The starting design was a 123-residue nanobody modelled against a largely helical face of glutaredoxin from Aerococcaceae.

Target sequence: MKAILYYSDKCPDTPPFVEALKAQNIDYDSINIMASMKNLKEFLALRDQKEAFLPIKAAHQAGVPVLKWGDQFIFDLEELSDL

Starting nanobody: QVQLVESGGGLVQPGGSLRLSCAASGRDISGLNLNWVRQPPGKGLEWVSGILGRNGTRVYADSVEGRFTIIRDNDKKMVYLQMTSLKTEDTAVYYCAKDIQSLRRRLQSGGSEGQGTQVTVSS

Predicted structure:
């Protein structure tokens, strides 16, 4: 199953997240949520539907960068080492 | 890989207080999202509170905000849930998990770890 990175090119957390993904040799497709309304709506549908985002929404955060791998959502670099 | 074990549950009267503990082993927890999730009798899992690993932000479900406090001690590898003003609807098994989906997988697979801790609020 191929992973999907949802990110914003405006988010300062994106570059270190991407470097960690490269270091782990994780194969993924990228979706920049700022690139189109289609991309933003796709991301918002996940954010509004998936329970993984409940703490994120409670914190009033956008929820990017995030790696979607099947039903697993990885928000933090520290979790990448568990893969 | 992190292993999480809950403790500190018990029987308490409405309006009472209780502090739950979550002991982590296997790795450092300072950068991880960690959450309290509960299962009321005969119901599904309900997210309660979390601490975000990125910046340590503490978050709460509306139903517990103002009454519960999540606390993380990275040196001791402990997470706590300080509960006050307890209500009968807080009765549940409480679990500590990285997220609610990882908890579901853990509970479905069985095993000896992560059995939760029972909180019963009854007069």
């Amino acid at each position: 199953m191929k992973a999907i990175l949802y990110y914003s090119d405006k988010c300062p957390d994106t570059p270190p997240f991407v470097e960690a993904l490269k270091a782990q040799n994780i194969d993924y497709d990228s979706i920049n949520i700022m690139a189109s309304m289609k991309n933003l709506k796709e991301f918002l549908a996940l954010r509004d539907q998936k329970e993984a985002f409940l703490p994120i929404k409670a914190a009033h955060q956008a929820g990017v960068p995030v790696l979607k791998w099947g039903d697993q959502f990885i928000f933090d670099l520290e979790e990448l080492s568990d893969l | 890989q992190v292993q999480l074990v809950e403790s500190g549950g018990g029987l308490v009267q409405p309006g009472g207080s209780l502090r739950l503990s979550c002991a982590a082993s296997g790795r450092d927890i300072s950068g991880l999202n960690l959450n309290w999730v509960r299962q009321p009798p005969g119901k599904g899992l309900e997210w309660v509170s979390g601490i975000l690993g990125r910046n340590g932000t503490r978050v709460y479900a509306d139903s517990v905000e103002g009454r519960f406090t999540i606390i993380r001690d990275n040196d001791k590898k402990m997470v706590y849930l300080q509960m006050t003003s307890l209500k009968t609807e807080d009765t549940a098994v409480y679990y500590c998990a990285k997220d609610i989906q990882s908890l579901r997988r853990r509970l479905q697979s069985g095993g000896s770890e992560g059995q939760g801790t029972q909180v019963t609020v009854s007069s």

With each chain numbered sequentially, rather than by an antibody scheme, binder Arg27 formed salt bridges with target Glu78 and Asp82. Binder Lys98 also paired with target Asp82, and binder Arg104 with target Glu51. Binder Trp47 and Val59 covered a hydrophobic patch of target Leu54, Pro55, Ala58 and Ala59. All structures and binding changes here were computed predictions, not laboratory measurements.

The first mutant combined p.Asp28Ser, p.Leu52Val and p.Ser102Leu, and was predicted to improve binding greatly. In CDR2, binder Leu52 had only grazed the target, whereas the shorter valine settled against target Pro55 and Ile56. Binder Ser28 removed a negative charge near target Glu78, and binder Leu102 made no lasting contact. Better fit and less repulsion may both have helped. All three edits were carried forward.

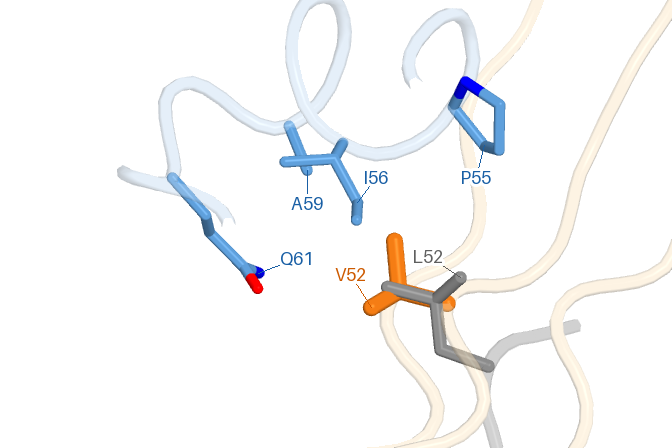
The p.Leu52Val edit, old side chain gray and new orange, with target Pro55, Ile56, Ala59 and Gln61 in blue. The close-ups each come from a single predicted structure, whose polar contacts are dashed; the discussion ignores those that don't recur across predictions.

Together, p.Arg27Lys, p.Thr57Tyr and p.Lys98Glu were predicted to destabilize the complex severely relative to the best design so far. No reliable pose emerged. Binder Arg27 had paired with target Glu78 and Asp82, binder Thr57 had rested on target Ala59, and binder Lys98 had paired with target Glu79. Reversing a charge beside that glutamate was a plausible cause, though not an isolated one.

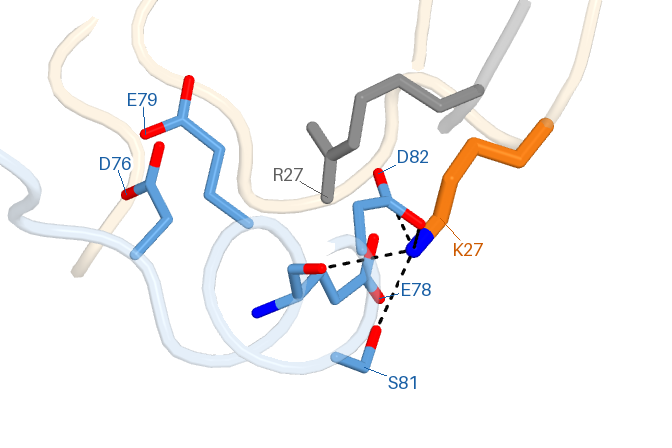
The p.Arg27Lys edit with target Asp76, Glu78, Glu79, Ser81 and Asp82.

On its own, p.Arg104Leu was predicted to impair binding sharply. Leucine could not replace the salt bridge from this CDR3 arginine to target Glu51, and the nanobody could no longer be placed with confidence, suggesting that the charge pair was an anchor.

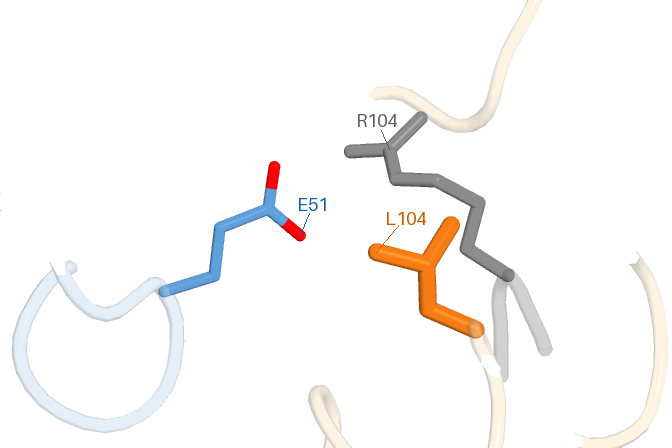
The p.Arg104Leu edit with target Glu51.

The neighboring edit p.Arg105Lys left predicted binding essentially unchanged. Lysine preserved the positive charge and the salt bridge to target Asp71, so either basic residue seemed to serve. Arginine stayed.

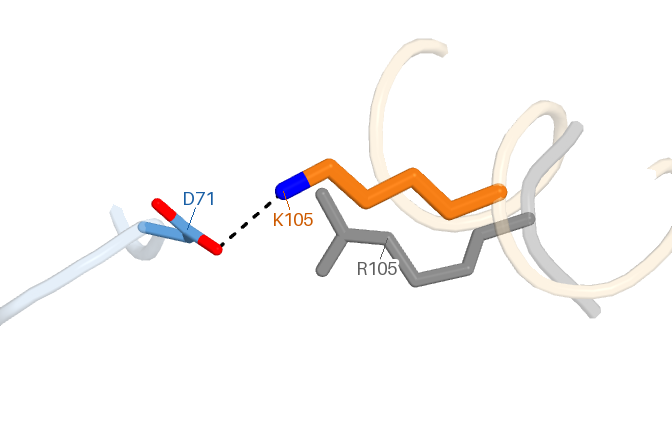
The p.Arg105Lys edit with target Asp71.

A mutant carrying p.Ser28Asp, p.Val52Leu and p.Gln108Glu was predicted to destabilize the complex greatly. Binder Asp28 again put a negative charge close to target Glu78, while binder Leu52 touched target Pro55 but lost Ile56. Binder position 108 made no lasting contact either way. This supported the earlier reading of charge and fit without separating them.

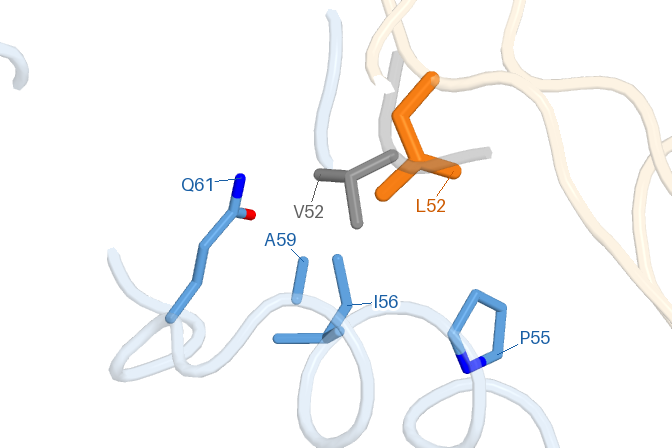
The p.Val52Leu edit with target Pro55, Ile56, Ala59 and Gln61.

With p.Arg105Phe, binding was predicted to be impaired. The salt bridge to target Asp71 disappeared, and the ring found no steady partner. Since lysine had been tolerated, positive charge probably mattered more here than size.

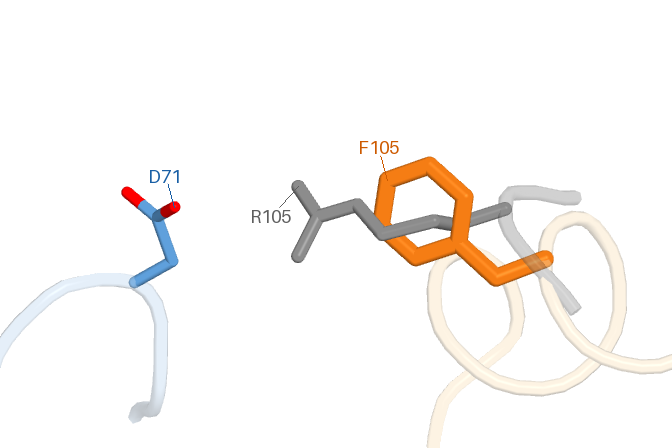
The p.Arg105Phe edit with target Asp71.

Combining p.Arg27Gly, p.Gly31Ala, p.Asp99Leu and p.Arg105Tyr was predicted to impair binding severely. The edits removed the arginines that paired with target Glu78, Asp82 and Asp71, and altered residues beside target Asp76 and Ala52. Losing those charges probably hurt, but without a dependable pose the blame could not be divided.

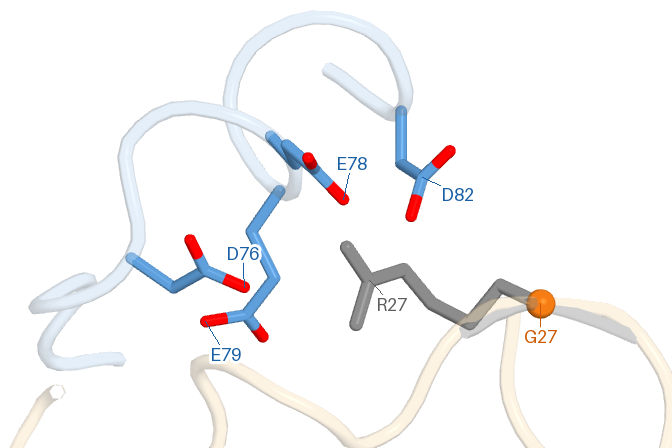
The p.Arg27Gly edit, overlaid on the earlier pose, with target Asp76, Glu78, Glu79 and Asp82.

The edits p.Ser28Gly, p.Gly31Pro, p.Asn35Glu and p.Arg54Phe were predicted to destabilize the complex greatly, leaving its arrangement uncertain. Binder Arg54 had paired with target Asp13 and hydrogen-bonded to the target backbone at Val64, Pro65 and Phe75, which a phenylalanine side chain cannot do. Alternatively, proline may have distorted CDR1, or glutamate may have sat poorly against nonpolar target Pro55.

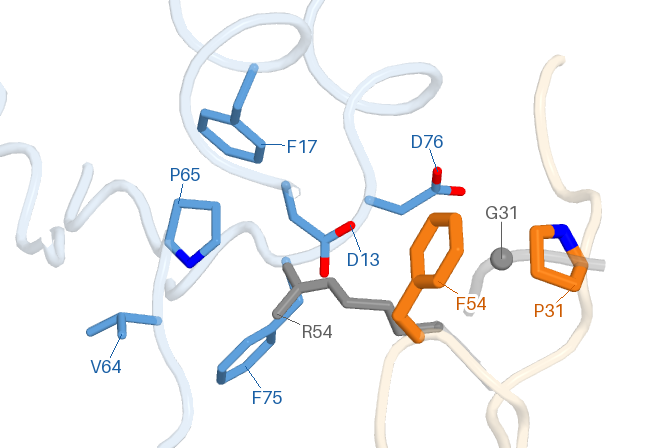
The p.Arg54Phe and p.Gly31Pro edits, overlaid on the earlier pose, with target Asp13, Val64, Pro65, Phe75 and Asp76.

When p.Arg54Phe came with p.Asn55Asp and p.Ile100Leu, predicted binding hardly moved. Binder Phe54 lay against target Asp13 without arginine's polar bonds, binder Asp55 kept a hydrogen bond to target Gln61, and binder Leu100 still touched target Glu51 and Leu54. The arginine's elaborate network thus appeared dispensable, at least in this combination. The edits were not kept.

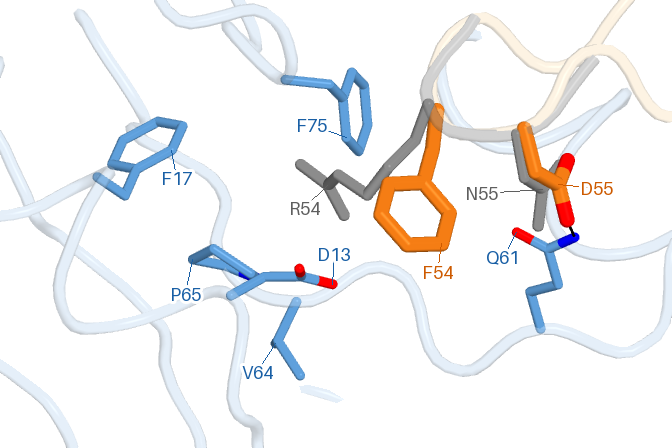
The p.Arg54Phe and p.Asn55Asp edits with target Asp13, Gln61, Val64, Pro65 and Phe75.

A mutant with p.Ser30Gly, p.Gly31Asn, p.Val52Leu and p.Gln101Ser was predicted to impair binding. Binder Asn31 pressed against target Asp76, binder Leu52 kept valine's partners, and binder Ser101 hydrogen-bonded to target Glu51. Elsewhere, binder Arg27, Asn35 and Thr57 lost packing contacts, so the larger residues may have shifted the fit.

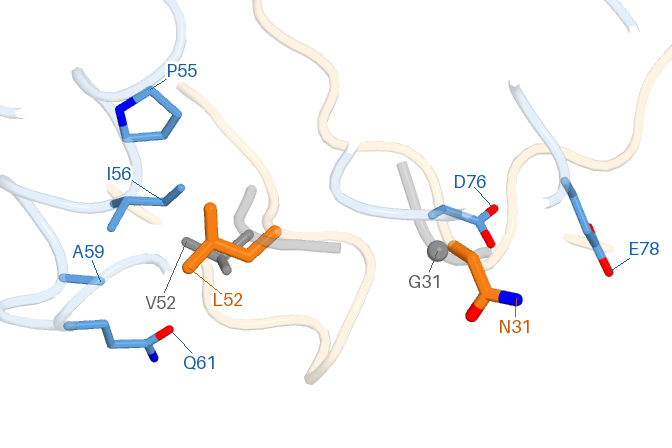
The p.Val52Leu and p.Gly31Asn edits with target Pro55, Ile56, Asp76 and Glu78.

Taken alone, p.Gln101Ser was predicted to stabilize the complex. Glutamine in this CDR3 position had merely brushed target Lys50 and Glu51, whereas serine's short side chain seemed well placed for its hydrogen bond to Glu51. The other edits in the preceding mutant had apparently masked this benefit. Ser101 joined the best design so far.

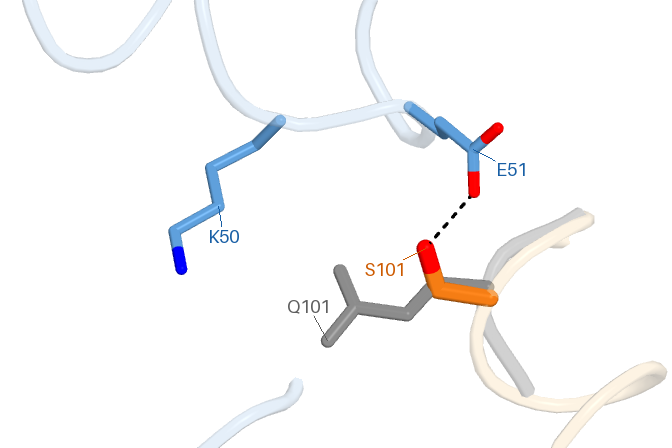
The p.Gln101Ser edit with target Lys50 and Glu51.

On that background, p.Gly31Arg, p.Val52Met and p.Arg54Phe were predicted to impair binding greatly. Binder Arg31 reached target Glu78, but binder Met52 only skimmed target Pro55, and binder Phe54 lost arginine's polar bonds. Because phenylalanine had been tolerated once, added bulk at binder positions 31 and 52 was the likelier problem.

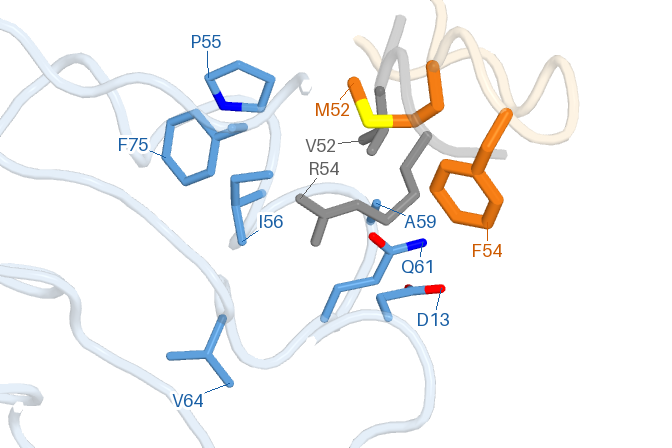
The p.Arg54Phe and p.Val52Met edits with target Asp13, Pro55, Ile56 and Gln61.

The edit p.Arg106Ser made no appreciable difference to predicted binding and was not adopted. Neither residue held a steady contact with the target, suggesting that a CDR3 arginine was useful mainly when it had an acidic partner.

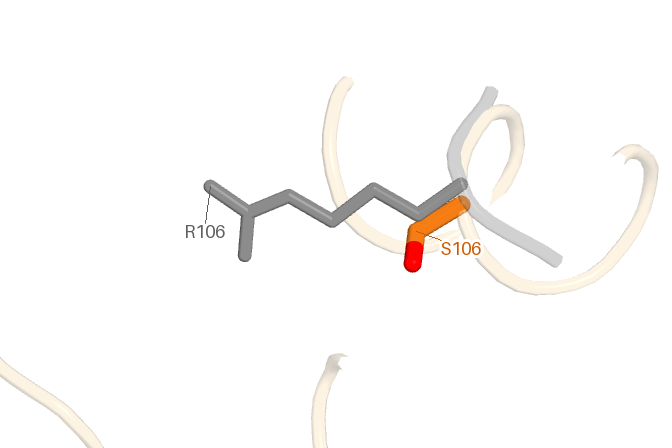
The p.Arg106Ser edit, with no target residue near enough to draw.

Strong destabilization of the complex was predicted for p.Asn35Tyr. Both side chains, at the end of CDR1, lay against target Pro55. With tyrosine, however, binder Trp47 lost target Leu54 and binder Val52 lost target Ile56, each touching another residue instead. The large ring probably displaced its neighbors on the hydrophobic patch.

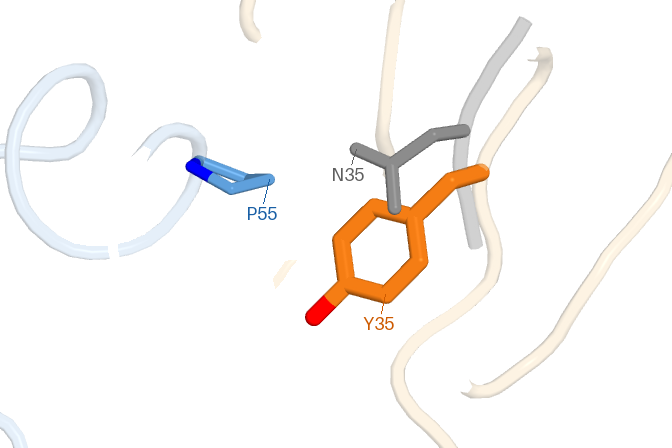
The p.Asn35Tyr edit with target Pro55.

Jointly, p.Gly31Asn, p.Val52Leu and p.Arg104Leu were predicted to impair binding severely, and gave no trustworthy pose. Removing the arginine that paired with target Glu51 had already been as damaging alone, so it could account for this result.

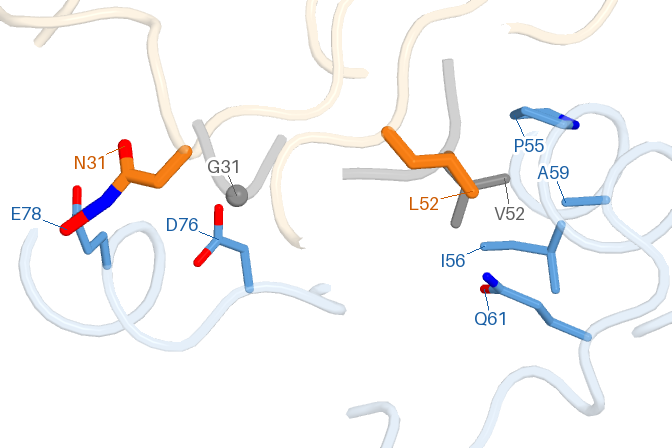
The p.Val52Leu and p.Gly31Asn edits with target Pro55, Ile56, Asp76 and Glu78.

The p.Asp99Tyr mutant was predicted to destabilize the complex greatly. Aspartate, at the start of CDR3, had rested against target Ala52. Tyrosine may have been too large or changed the loop's shape, but with no reliable pose the contacts could not settle why.

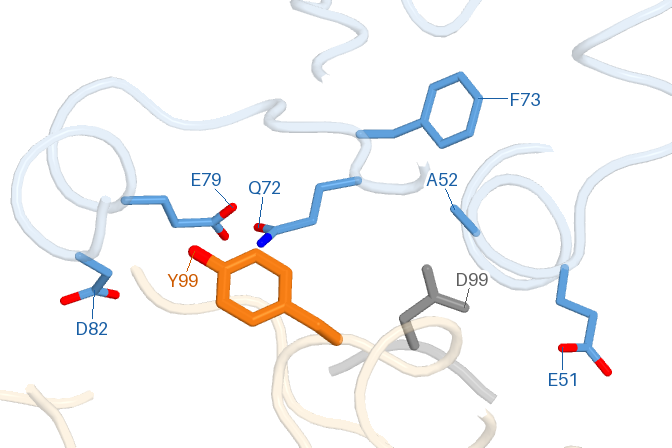
The p.Asp99Tyr edit with target Glu51, Ala52, Gln72, Phe73, Glu79 and Asp82.

For p.Lys98Leu, the prediction was sharply impaired binding. The edit removed the salt bridge to target Glu79 and left the nanobody's placement uncertain. Along with the earlier mutant containing glutamate here, it suggested a need for positive charge at the base of CDR3.

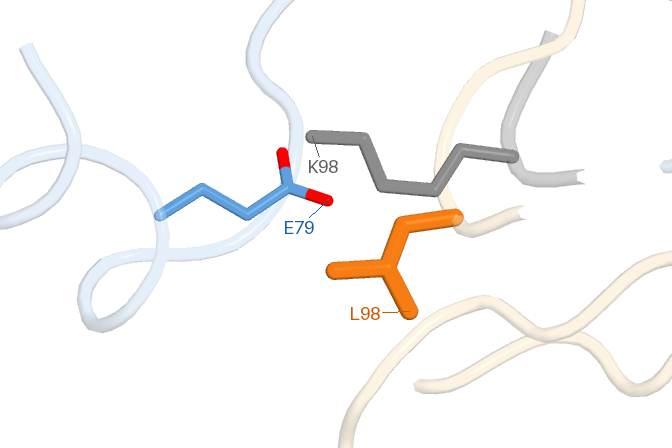
The p.Lys98Leu edit with target Glu79.

Introducing p.Gly31Ser was predicted to destabilize the complex. Serine gained a hydrogen bond to target Asp76, which glycine had scarcely reached, so the contacts did not explain the loss. Every mutant replacing this glycine had fared worse, perhaps because CDR1 needed its backbone freedom.

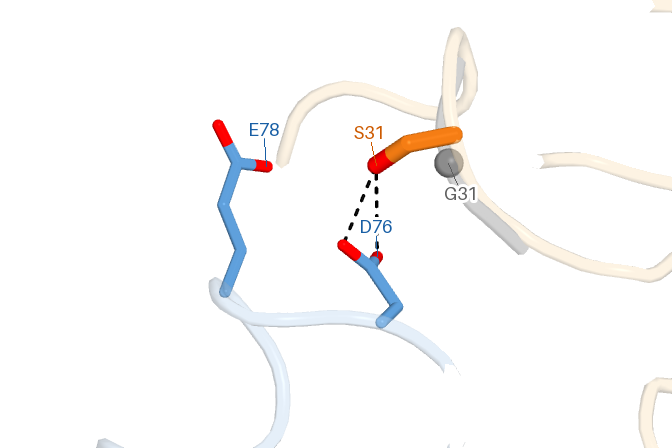
The p.Gly31Ser edit with target Asp76 and Glu78.

The combination of p.Arg54Lys, p.Asn55Arg, p.Arg58Gln and p.Arg106Ser was predicted to improve binding. Binder Lys54 traded arginine's bonds to target Asp13 and the target backbone for a salt bridge to target Glu78. Binder Arg55 lost the hydrogen bond to target Gln61, binder Gln58 and Ser106 made no lasting contact, and some packing on target Pro55 and Ile56 disappeared. The new charge pair may have outweighed those losses, but no edit could be credited alone. All four were kept.

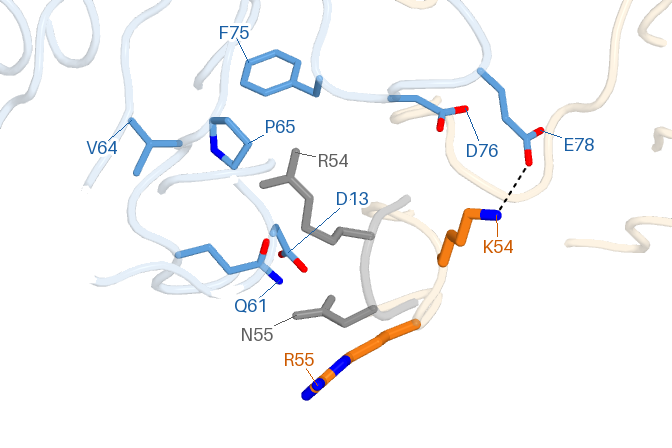
The p.Arg54Lys and p.Asn55Arg edits with target Asp13, Gln61, Val64, Phe75 and Glu78.

That mutant was the best overall, with a confidently modelled interface and far better predicted binding than the start. It carried p.Asp28Ser, p.Leu52Val, p.Arg54Lys, p.Asn55Arg, p.Arg58Gln, p.Gln101Ser, p.Ser102Leu and p.Arg106Ser.

Final nanobody: QVQLVESGGGLVQPGGSLRLSCAASGRSISGLNLNWVRQPPGKGLEWVSGIVGKRGTQVYADSVEGRFTIIRDNDKKMVYLQMTSLKTEDTAVYYCAKDISLLRRSLQSGGSEGQGTQVTVSS

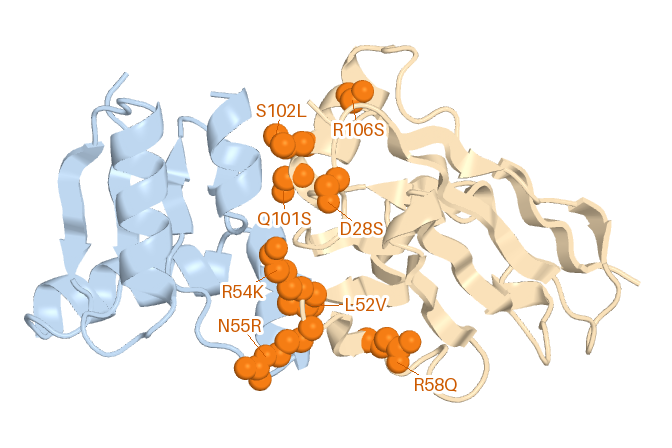
The final complex, target pale blue and binder pale orange, with side chains that differ from the start as orange spheres.

The predictions favored a binder that met this target's acidic residues with well-placed positive charges. The clearest cases were binder Lys98 against target Glu79, binder Arg104 against target Glu51, and arginine or lysine at binder position 105 against target Asp71. Binder Arg27 and Lys54 fitted the pattern, though they were tested only in combinations. A small hydrogen-bonding residue, binder Ser101, also suited target Glu51.

On the hydrophobic patch around target Pro55, the favored designs placed a compact Val52 alongside the binder's Trp47 and Val59. The predictions argued against bulky rings at binder positions 35 and 99, replacing binder Gly31, removing the anchoring charges and, less certainly, putting an acidic side chain near target Glu78.